Nanobody mutants against a Marinimicrobia thioredoxin domain-containing protein

The starting design is a 117-residue nanobody that sits across helices and an adjoining loop of a thioredoxin domain-containing protein from a Marinimicrobia bacterium. All structures and binding effects described here are computed, not measured.

Target sequence: MFSLRKEFSTVFFVASILSAQFGELPPIKFDLTNGERIKFEDLSKKELVLIDYWALWCAPCLNKMSHLDRFQKEFASKGLKIISVNIDSERSISKVKSYIRSKGYSMLIAFDSSKENFRLVNGISIPYTILVNTEGKILYRHSGYVPGDEDILRKKIEIALNIPSGNS

Starting binder sequence: QVQLQESGGGLVQPGGSLRLSCAASGSISGIYLAGWYRQAPGKQREPVAISLSEDDSDYAEPVKGRFTISRDNAQNKVYLQMNSLKPEDTAVYYCWLLGLDEDTVSWGQGTQVTVSS

Folding the sequences together gives this model.
Amino acid sequence: MFSLRKEFSTVFFVASILSAQFGELPPIKFDLTNGERIKFEDLSKKELVLIDYWALWCAPCLNKMSHLDRFQKEFASKGLKIISVNIDSERSISKVKSYIRSKGYSMLIAFDSSKENFRLVNGISIPYTILVNTEGKILYRHSGYVPGDEDILRKKIEIALNIPSGNS
Amino acid sequence: QVQLQESGGGLVQPGGSLRLSCAASGSISGIYLAGWYRQAPGKQREPVAISLSEDDSDYAEPVKGRFTISRDNAQNKVYLQMNSLKPEDTAVYYCWLLGLDEDTVSWGQGTQVTVSS
């Protein structure tokens, strides 16, 4: 009887490392503001997905979100879906909902108060951005935000959607 | 445009106190969110405190119980009372503010706080 434990451990360990190196996401789920829970793969099978991690205490995150709203509006019909995942603690949820309502953002908003989703994607600090194609491959991963970073992100989106650069 | 100016920084001994002030000028319709960041030499800028409203605030763990953020909505000012200061609190402190009708956070120029014996 040969050892299945050794072969499984070797294959599992190598597969996990290669998946992280080649930029595939683990199975993650999103708890939307409307109470609906959706799976990442149900989004990514249909569209290019941009995942944004943010909090109210994260001033650079707040500056980035207006650009994400603009991108969602501009690229929605071209196959982009943006989901902004809030990582504020549970006691802040009502203020987060109030903020989102006041801004009227067009992208999907999810809650990750436990930060379990954020940890599964190797989140360390916010702002944190992941761009994933319809095959589940990570095309872009970035921590931080300074003015001008939205131009880099725009170009990544345009390339992934196979459209010419939109200079404005 | 909204412009922010911090004041009240300086040199203080361990255990001392400082009160930082942040004054907003220009075309501001009121404070929606406001907070403080700090940046120590060789480190990334990190959040310190946020004012969610006049009566609702939150703090980074290292400063809980020692620092108090407050705001004056009528004068468009934000404050940080810093008590029981430690050498680890040495940093440039930056005020930030999001106005009621603004989509973009405004940043101050920063004020140096040095805690040294």
């Amino acid at each position: 009887m040969f050892s299945l434990r050794k072969e499984f451990s070797t294959v599992f360990f190598v597969a996990s490392i290669l998946s992280a190196q080649f930029g595939e996401l683990p199975p993650i789920k999103f708890d939307l503001t409307n109470g609906e829970r959706i799976k990442f793969e149900d989004l990514s099978k249909k569209e290019l997905v941009l995942i944004d991690y943010w909090a109210l205490w994260c001033a650079p995150c707040l500056n980035k979100m207006s650009h994400l709203d603009r991108f969602q509006k501009e690229f929605a019909s071209k196959g982009l879906k943006i989901i902004s995942v809030n990582i504020d603690s549970e006691r802040s949820i009502s203020k987060v909902k109030s903020y989102i309502r006041s801004k009227g953002y067009s992208m999907l908003i999810a809650f990750d108060s436990s930060k379990e989703n954020f940890r599964l994607v190797n989140g360390i600090s916010i702002p944190y951005t992941i761009l994933v194609n319809t095959e589940g491959k990570i095309l872009y991963r970035h921590s931080g935000y300074v003015p001008g970073d939205e131009d880099i992100l725009r170009k990544k989106i345009e390339i992934a959607l196979n459209i010419p650069s939109g200079n404005s | 445009q909204v412009q922010l100016q911090e004041s009240g920084g300086g040199l203080v001994q361990p255990g001392g106190s400082l009160r930082l002030s942040c004054a907003a000028s220009g075309s501001i319709s009121g404070i929606y969110l406001a907070g403080w960041y700090r940046q120590a030499p060789g480190k990334q800028r990190e959040p310190v405190a946020i004012s969610l409203s006049e009566d609702d605030s939150d703090y980074a763990e290292p400063v809980k119980g020692r620092f108090t953020i407050s705001r004056d909505n009528a004068q468009n000012k934000v404050y940080l009372q810093m008590n029981s200061l430690k050498p680890e609190d040495t940093a440039v402190y930056y005020c930030w503010l999001l106005g009621l009708d603004e989509d973009t956070v405004s940043w101050g120029q920063g004020t140096q706080v040095t805690v040294s014996s």

Numbering is sequential along each chain and follows no antibody scheme. The binder's framework residues Tyr37, Pro47 and Trp107 cover target Trp57, Ala59 and Pro60. CDR1 rests on target Tyr99, CDR2 meets target Leu56, Trp57 and Arg91, and CDR3 reaches target Leu62, Asn63 and Lys103. Each mutant is built on the template, meaning the best design so far.

The predicted verdict on Y32W+V105L is a greatly impaired binder. In the template, CDR1 Tyr32 lies against target Tyr99 and hydrogen-bonds to target Ser102, while CDR3 Val105 nestles among target Ala59, Leu62 and Asn63. The larger side chains may crowd these sites, but the mutant has no reliable pose to confirm this.

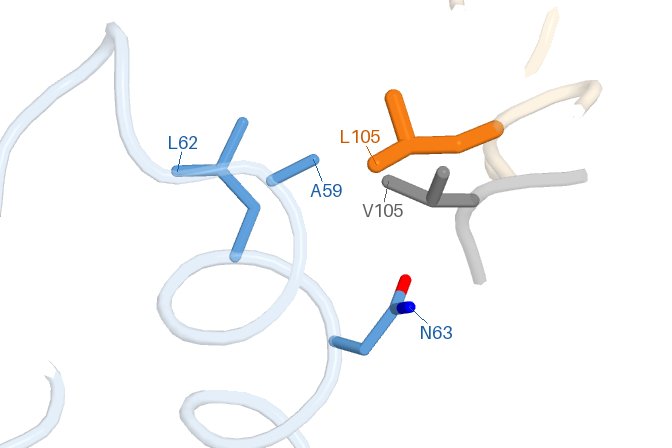
V105L beside target Ala59, Leu62 and Asn63, with the old side chain gray, the new one orange and target residues blue. Throughout, dashed lines are the polar contacts of just the one model drawn; the text goes by what most predictions agree on, which may be fewer bonds.

D103R+V105A is computed to be strongly affinity-reducing. Asp103 in CDR3 forms a salt bridge with target Lys103, which arginine would be expected to repel, and alanine would fill less of the space held by binder Val105. The mutant cannot be placed with confidence, and either change could be responsible.

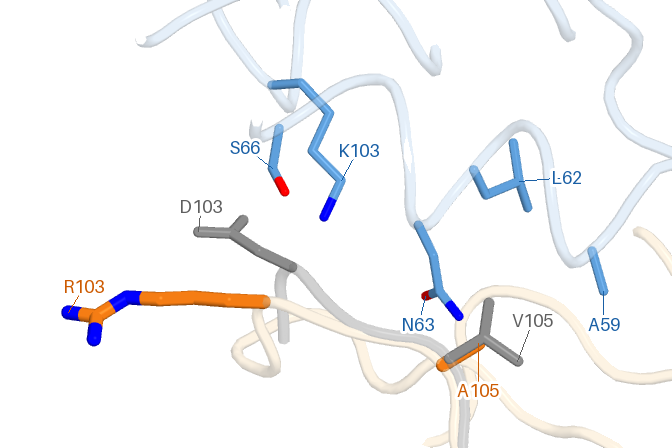
D103R+V105A laid onto the template's pose, with target Ala59, Leu62, Asn63 and Lys103.

The Y32G+L98P form is predicted to grip the target far less tightly. Glycine removes the ring that meets target Tyr99, and proline replaces a CDR3 leucine that only grazes target Leu62, Tyr99 and Lys103. No dependable pose emerges, perhaps because both mutations can also alter loop shape.

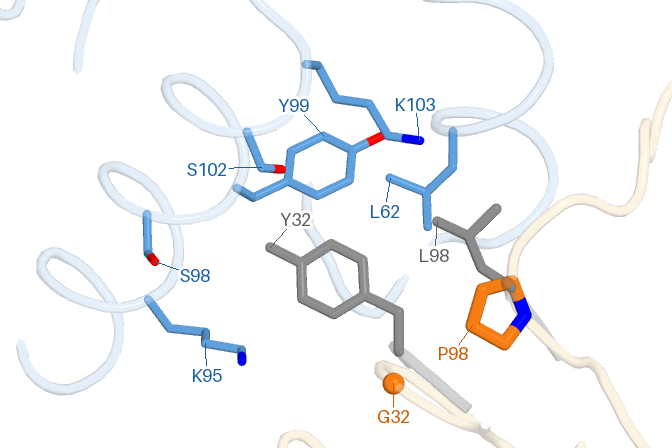
Y32G+L98P laid onto the template's pose, with target Leu62, Tyr99, Ser102 and Lys103.

According to the prediction, T104K binds the target better than the template. Threonine at this CDR3 position hardly reaches target Asn63, whereas lysine lies along it and hydrogen-bonds to target His67. The longer side chain seems to bring a donor within reach of this polar helix surface. The mutant becomes the template.

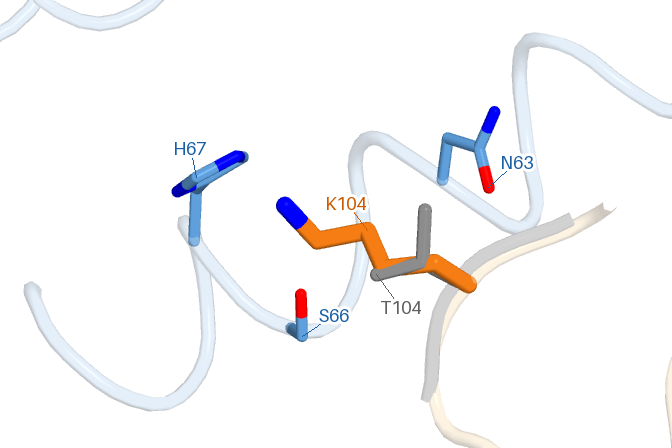
T104K with target Asn63, Ser66 and His67.

L33Y+D56K appears unfavorable to predicted binding. In the template, CDR1 Leu33 brushes target Leu56, Leu62, Lys95 and Tyr99, and CDR2 Asp56 forms a salt bridge with target Arg91. The mutant sits differently, with its Tyr33 against target Asp151, Arg154, Lys155 and Glu158 and its Lys56 on target Gly166. Added bulk, reversed charge or both may disfavor the original site.

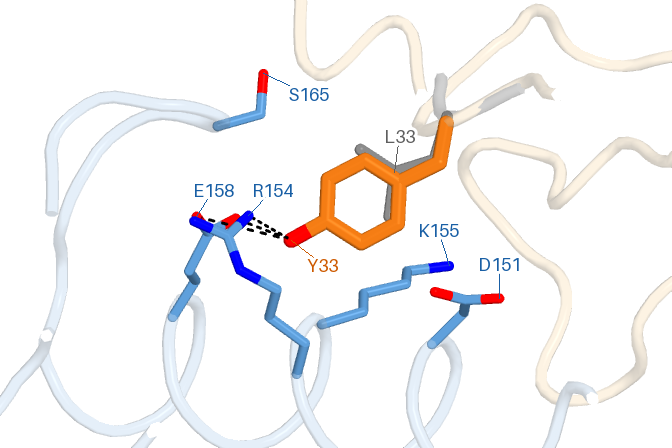
L33Y with the old binder laid onto the new pose, near target Asp151, Arg154, Lys155 and Glu158.

L33S+I50E leaves a much weaker predicted binder. Ile50 in CDR2 covers target Leu56 and Trp57, a hydrophobic patch where burying a glutamate is probably costly. Serine would also give up the light nonpolar contacts of binder Leu33. The mutant's placement is uncertain.

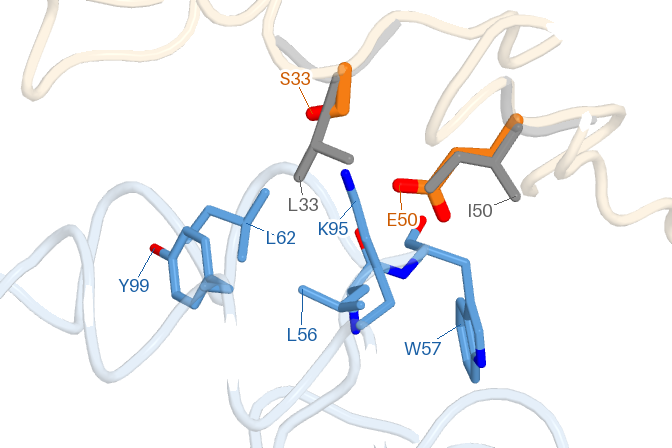
L33S+I50E laid onto the template's pose, with target Leu56, Trp57, Leu62, Lys95 and Tyr99.

For Y32N+L98F, the computed verdict is severely impaired binding. Binder Phe98 presses on target Leu62, Tyr99 and Lys103, which leucine only skims, but binder Asn32 scarcely meets target Tyr99. The hydrogen bond from binder Lys104 to target His67 also disappears. The new packing apparently cannot offset these losses.

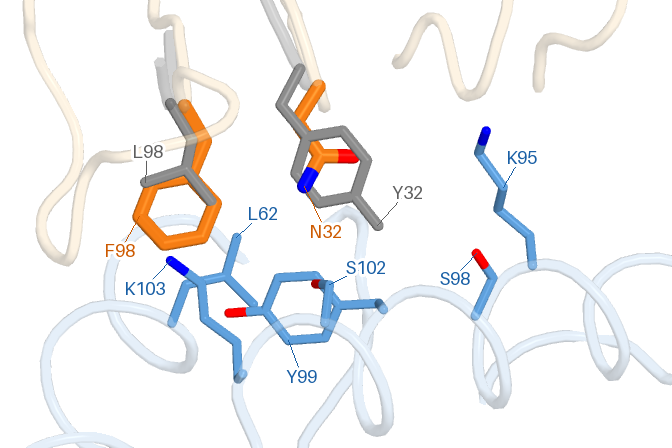
Y32N+L98F with target Leu62, Tyr99, Ser102 and Lys103.

D56Y+K104T is modelled as sharply affinity-reducing. Binder Tyr56 trades the salt bridge with target Arg91 for a glancing touch, and the return to threonine gives up the bond to target His67 and most contact with Asn63. Two polar anchors go at once, so their costs cannot be separated.

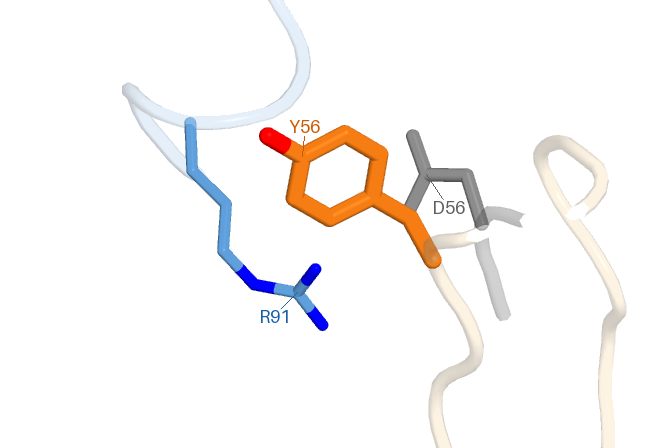
D56Y with target Arg91.

The I50E+L52I form is expected to hold the target much less tightly. Glutamate again replaces the isoleucine on target Leu56 and Trp57. The other mutation reshapes CDR2 Leu52, which rests on target Leu56 and Lys95. No convincing pose is found, as with the earlier I50E mutant, which casts suspicion on the charge without isolating it.

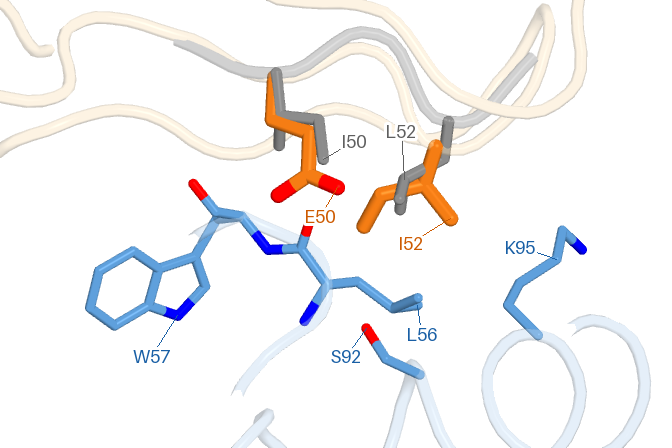
I50E+L52I with target Leu56, Trp57, Ser92 and Lys95.

The prediction has Y32R+L98F binding far worse than the template. Binder Arg32 keeps contact with target Tyr99 and hydrogen-bonds to target Ser102, while binder Phe98 leans on target Leu62 and Tyr99. These contacts do not explain the drop. However, both L98F mutants lose the bond from binder Lys104 to target His67, so the ring may displace CDR3.

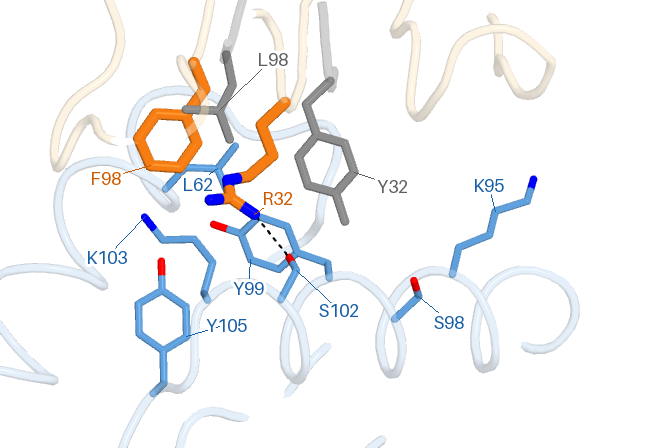
Y32R+L98F with target Leu62, Tyr99, Ser102 and Lys103.

Placed in the template, Y32F+G99T seems favorable to modelled binding. Binder Phe32 keeps a ring on target Tyr99 and also meets target Lys95, while Thr99 in CDR3, like the glycine before it, makes no lasting contact. Binder Leu33 settles onto target Leu56 and Lys95. Closer CDR1 packing may outweigh two apparent costs: binder Val105 loses its packing on target Asn63, and framework Arg71 approaches the like charge of target Lys95. Both mutations are carried forward.

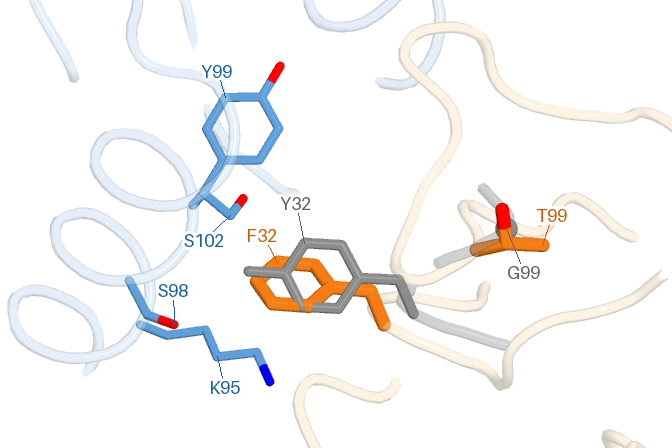
Y32F+G99T with target Lys95, Ser98, Tyr99 and Ser102.

G30K+E102S makes a stronger predicted binder. CDR1 position 30 has no steady contact before or after, and CDR3 position 102 keeps its backbone hydrogen bond to target Lys103. The gains lie elsewhere: binder Leu100 now rests on target Ser102 and bonds through its backbone to target Lys103, and binder Lys104 bonds to the backbone of target Asn63. Binder Leu33 slips off target Lys95. CDR3 may be seated better, though neither mutation can be credited alone. Both join the template.

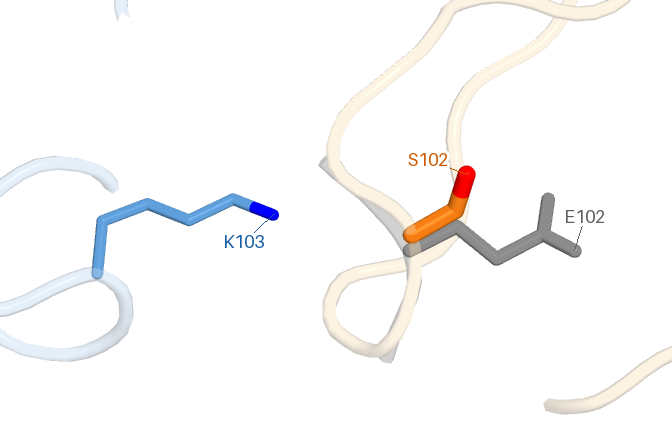
E102S with target Lys103.

The verdict on L100V+D103Y is impaired predicted binding. Binder Val100 keeps the backbone bond to target Lys103 but loses leucine's contact with target Ser102. Binder Tyr103 touches target Ser66, as the aspartate does in this template, and adds target Lys103 and Tyr105. Meanwhile binder Lys104 loses its bonds to target Ser66 and the Asn63 backbone, which may matter more than the added packing.

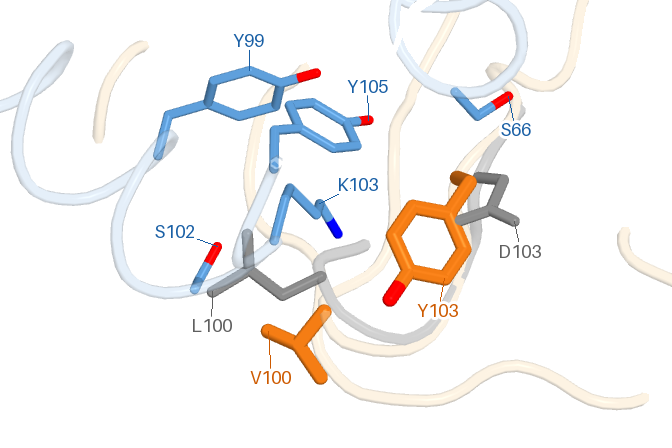
L100V+D103Y with target Ser66, Ser102, Lys103 and Tyr105.

L33H+S57L is predicted to be heavily affinity-reducing. Binder Leu33 lies on target Leu56, which probably suits a polar histidine less well. CDR2 Ser57 bonds to target Arg91 through its backbone, so leucine could disturb that bond indirectly. Without a trustworthy pose, both explanations are tentative.

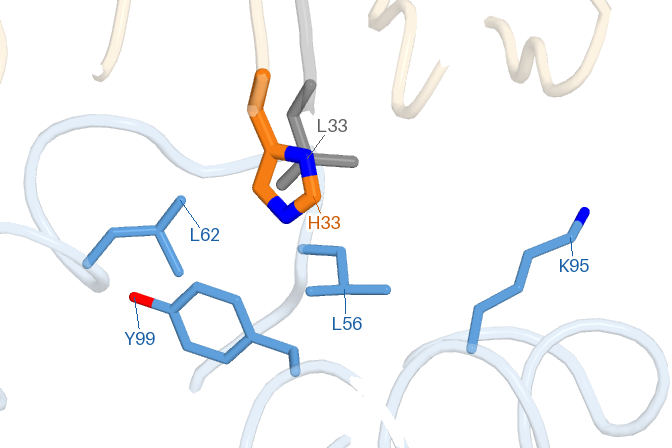
L33H with target Leu56, Leu62, Lys95 and Tyr99.

The D103Y+V105A form is computed to grip far more loosely. Tyrosine replaces the aspartate on target Ser66, and alanine trims the valine lying on target Ala59, Leu62 and Asn63. Neither V105A mutant finds a credible pose, whereas the other D103Y mutant does, which suggests that the valine's packing matters.

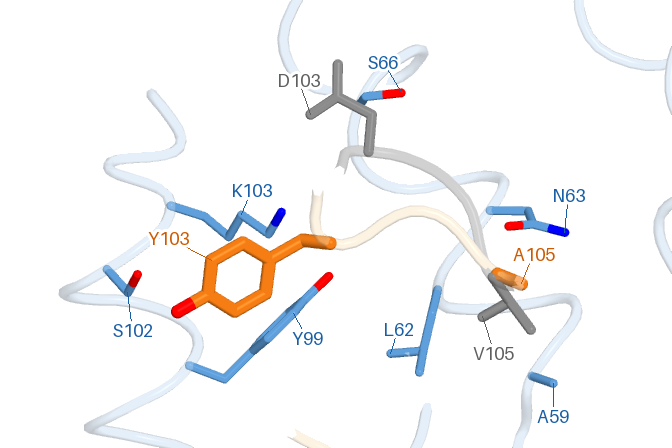
D103Y+V105A laid onto the template's pose, with target Ala59, Leu62, Asn63, Ser66 and Lys103.

The best design overall is G30K+Y32F+G99T+E102S+T104K, which is predicted to bind far better than the starting design and has a confidently modelled interface.

Final binder sequence: QVQLQESGGGLVQPGGSLRLSCAASGSISKIFLAGWYRQAPGKQREPVAISLSEDDSDYAEPVKGRFTISRDNAQNKVYLQMNSLKPEDTAVYYCWLLTLDSDKVSWGQGTQVTVSS

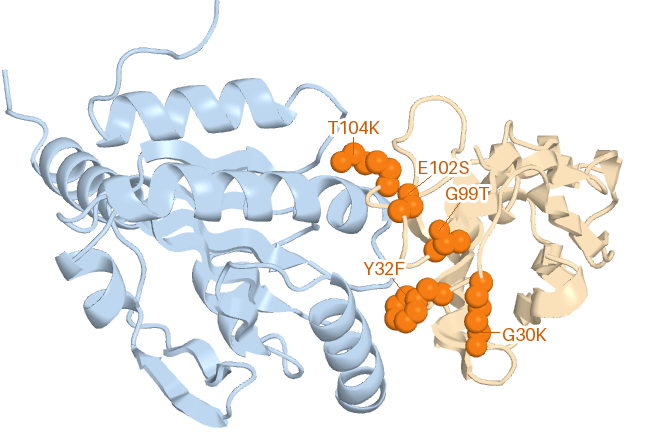
The final complex, with the target pale blue, the binder pale orange and side chains that differ from the start as orange spheres.

The predictions favor a hydrophobic center with polar anchors around it. Binder Leu33, Pro47 and Ile50 cover target Leu56 and Trp57, while binder Tyr37, Trp96, Val105 and Trp107 cover the region of target Ala59 and Leu62. Phenylalanine at binder position 32 and leucine at 98 suit target Tyr99. Acidic side chains at binder positions 56 and 58 pair with target Arg91, and the CDR3 backbone holds target Lys103. A long hydrogen-bond donor at binder position 104 reaches target Asn63, Ser66 and His67, and lysine there is the only gain traced to a single mutation.

The evidence on what to avoid comes from paired mutations. On that basis, the predictions disfavor charge at binder position 50, loss of the acid at 56, polar or bulky residues at 33, a larger or smaller residue at 105, and arginine or tyrosine at 103. They also disfavor extra CDR3 packing that comes at the expense of the hydrogen bonds made by binder Lys104.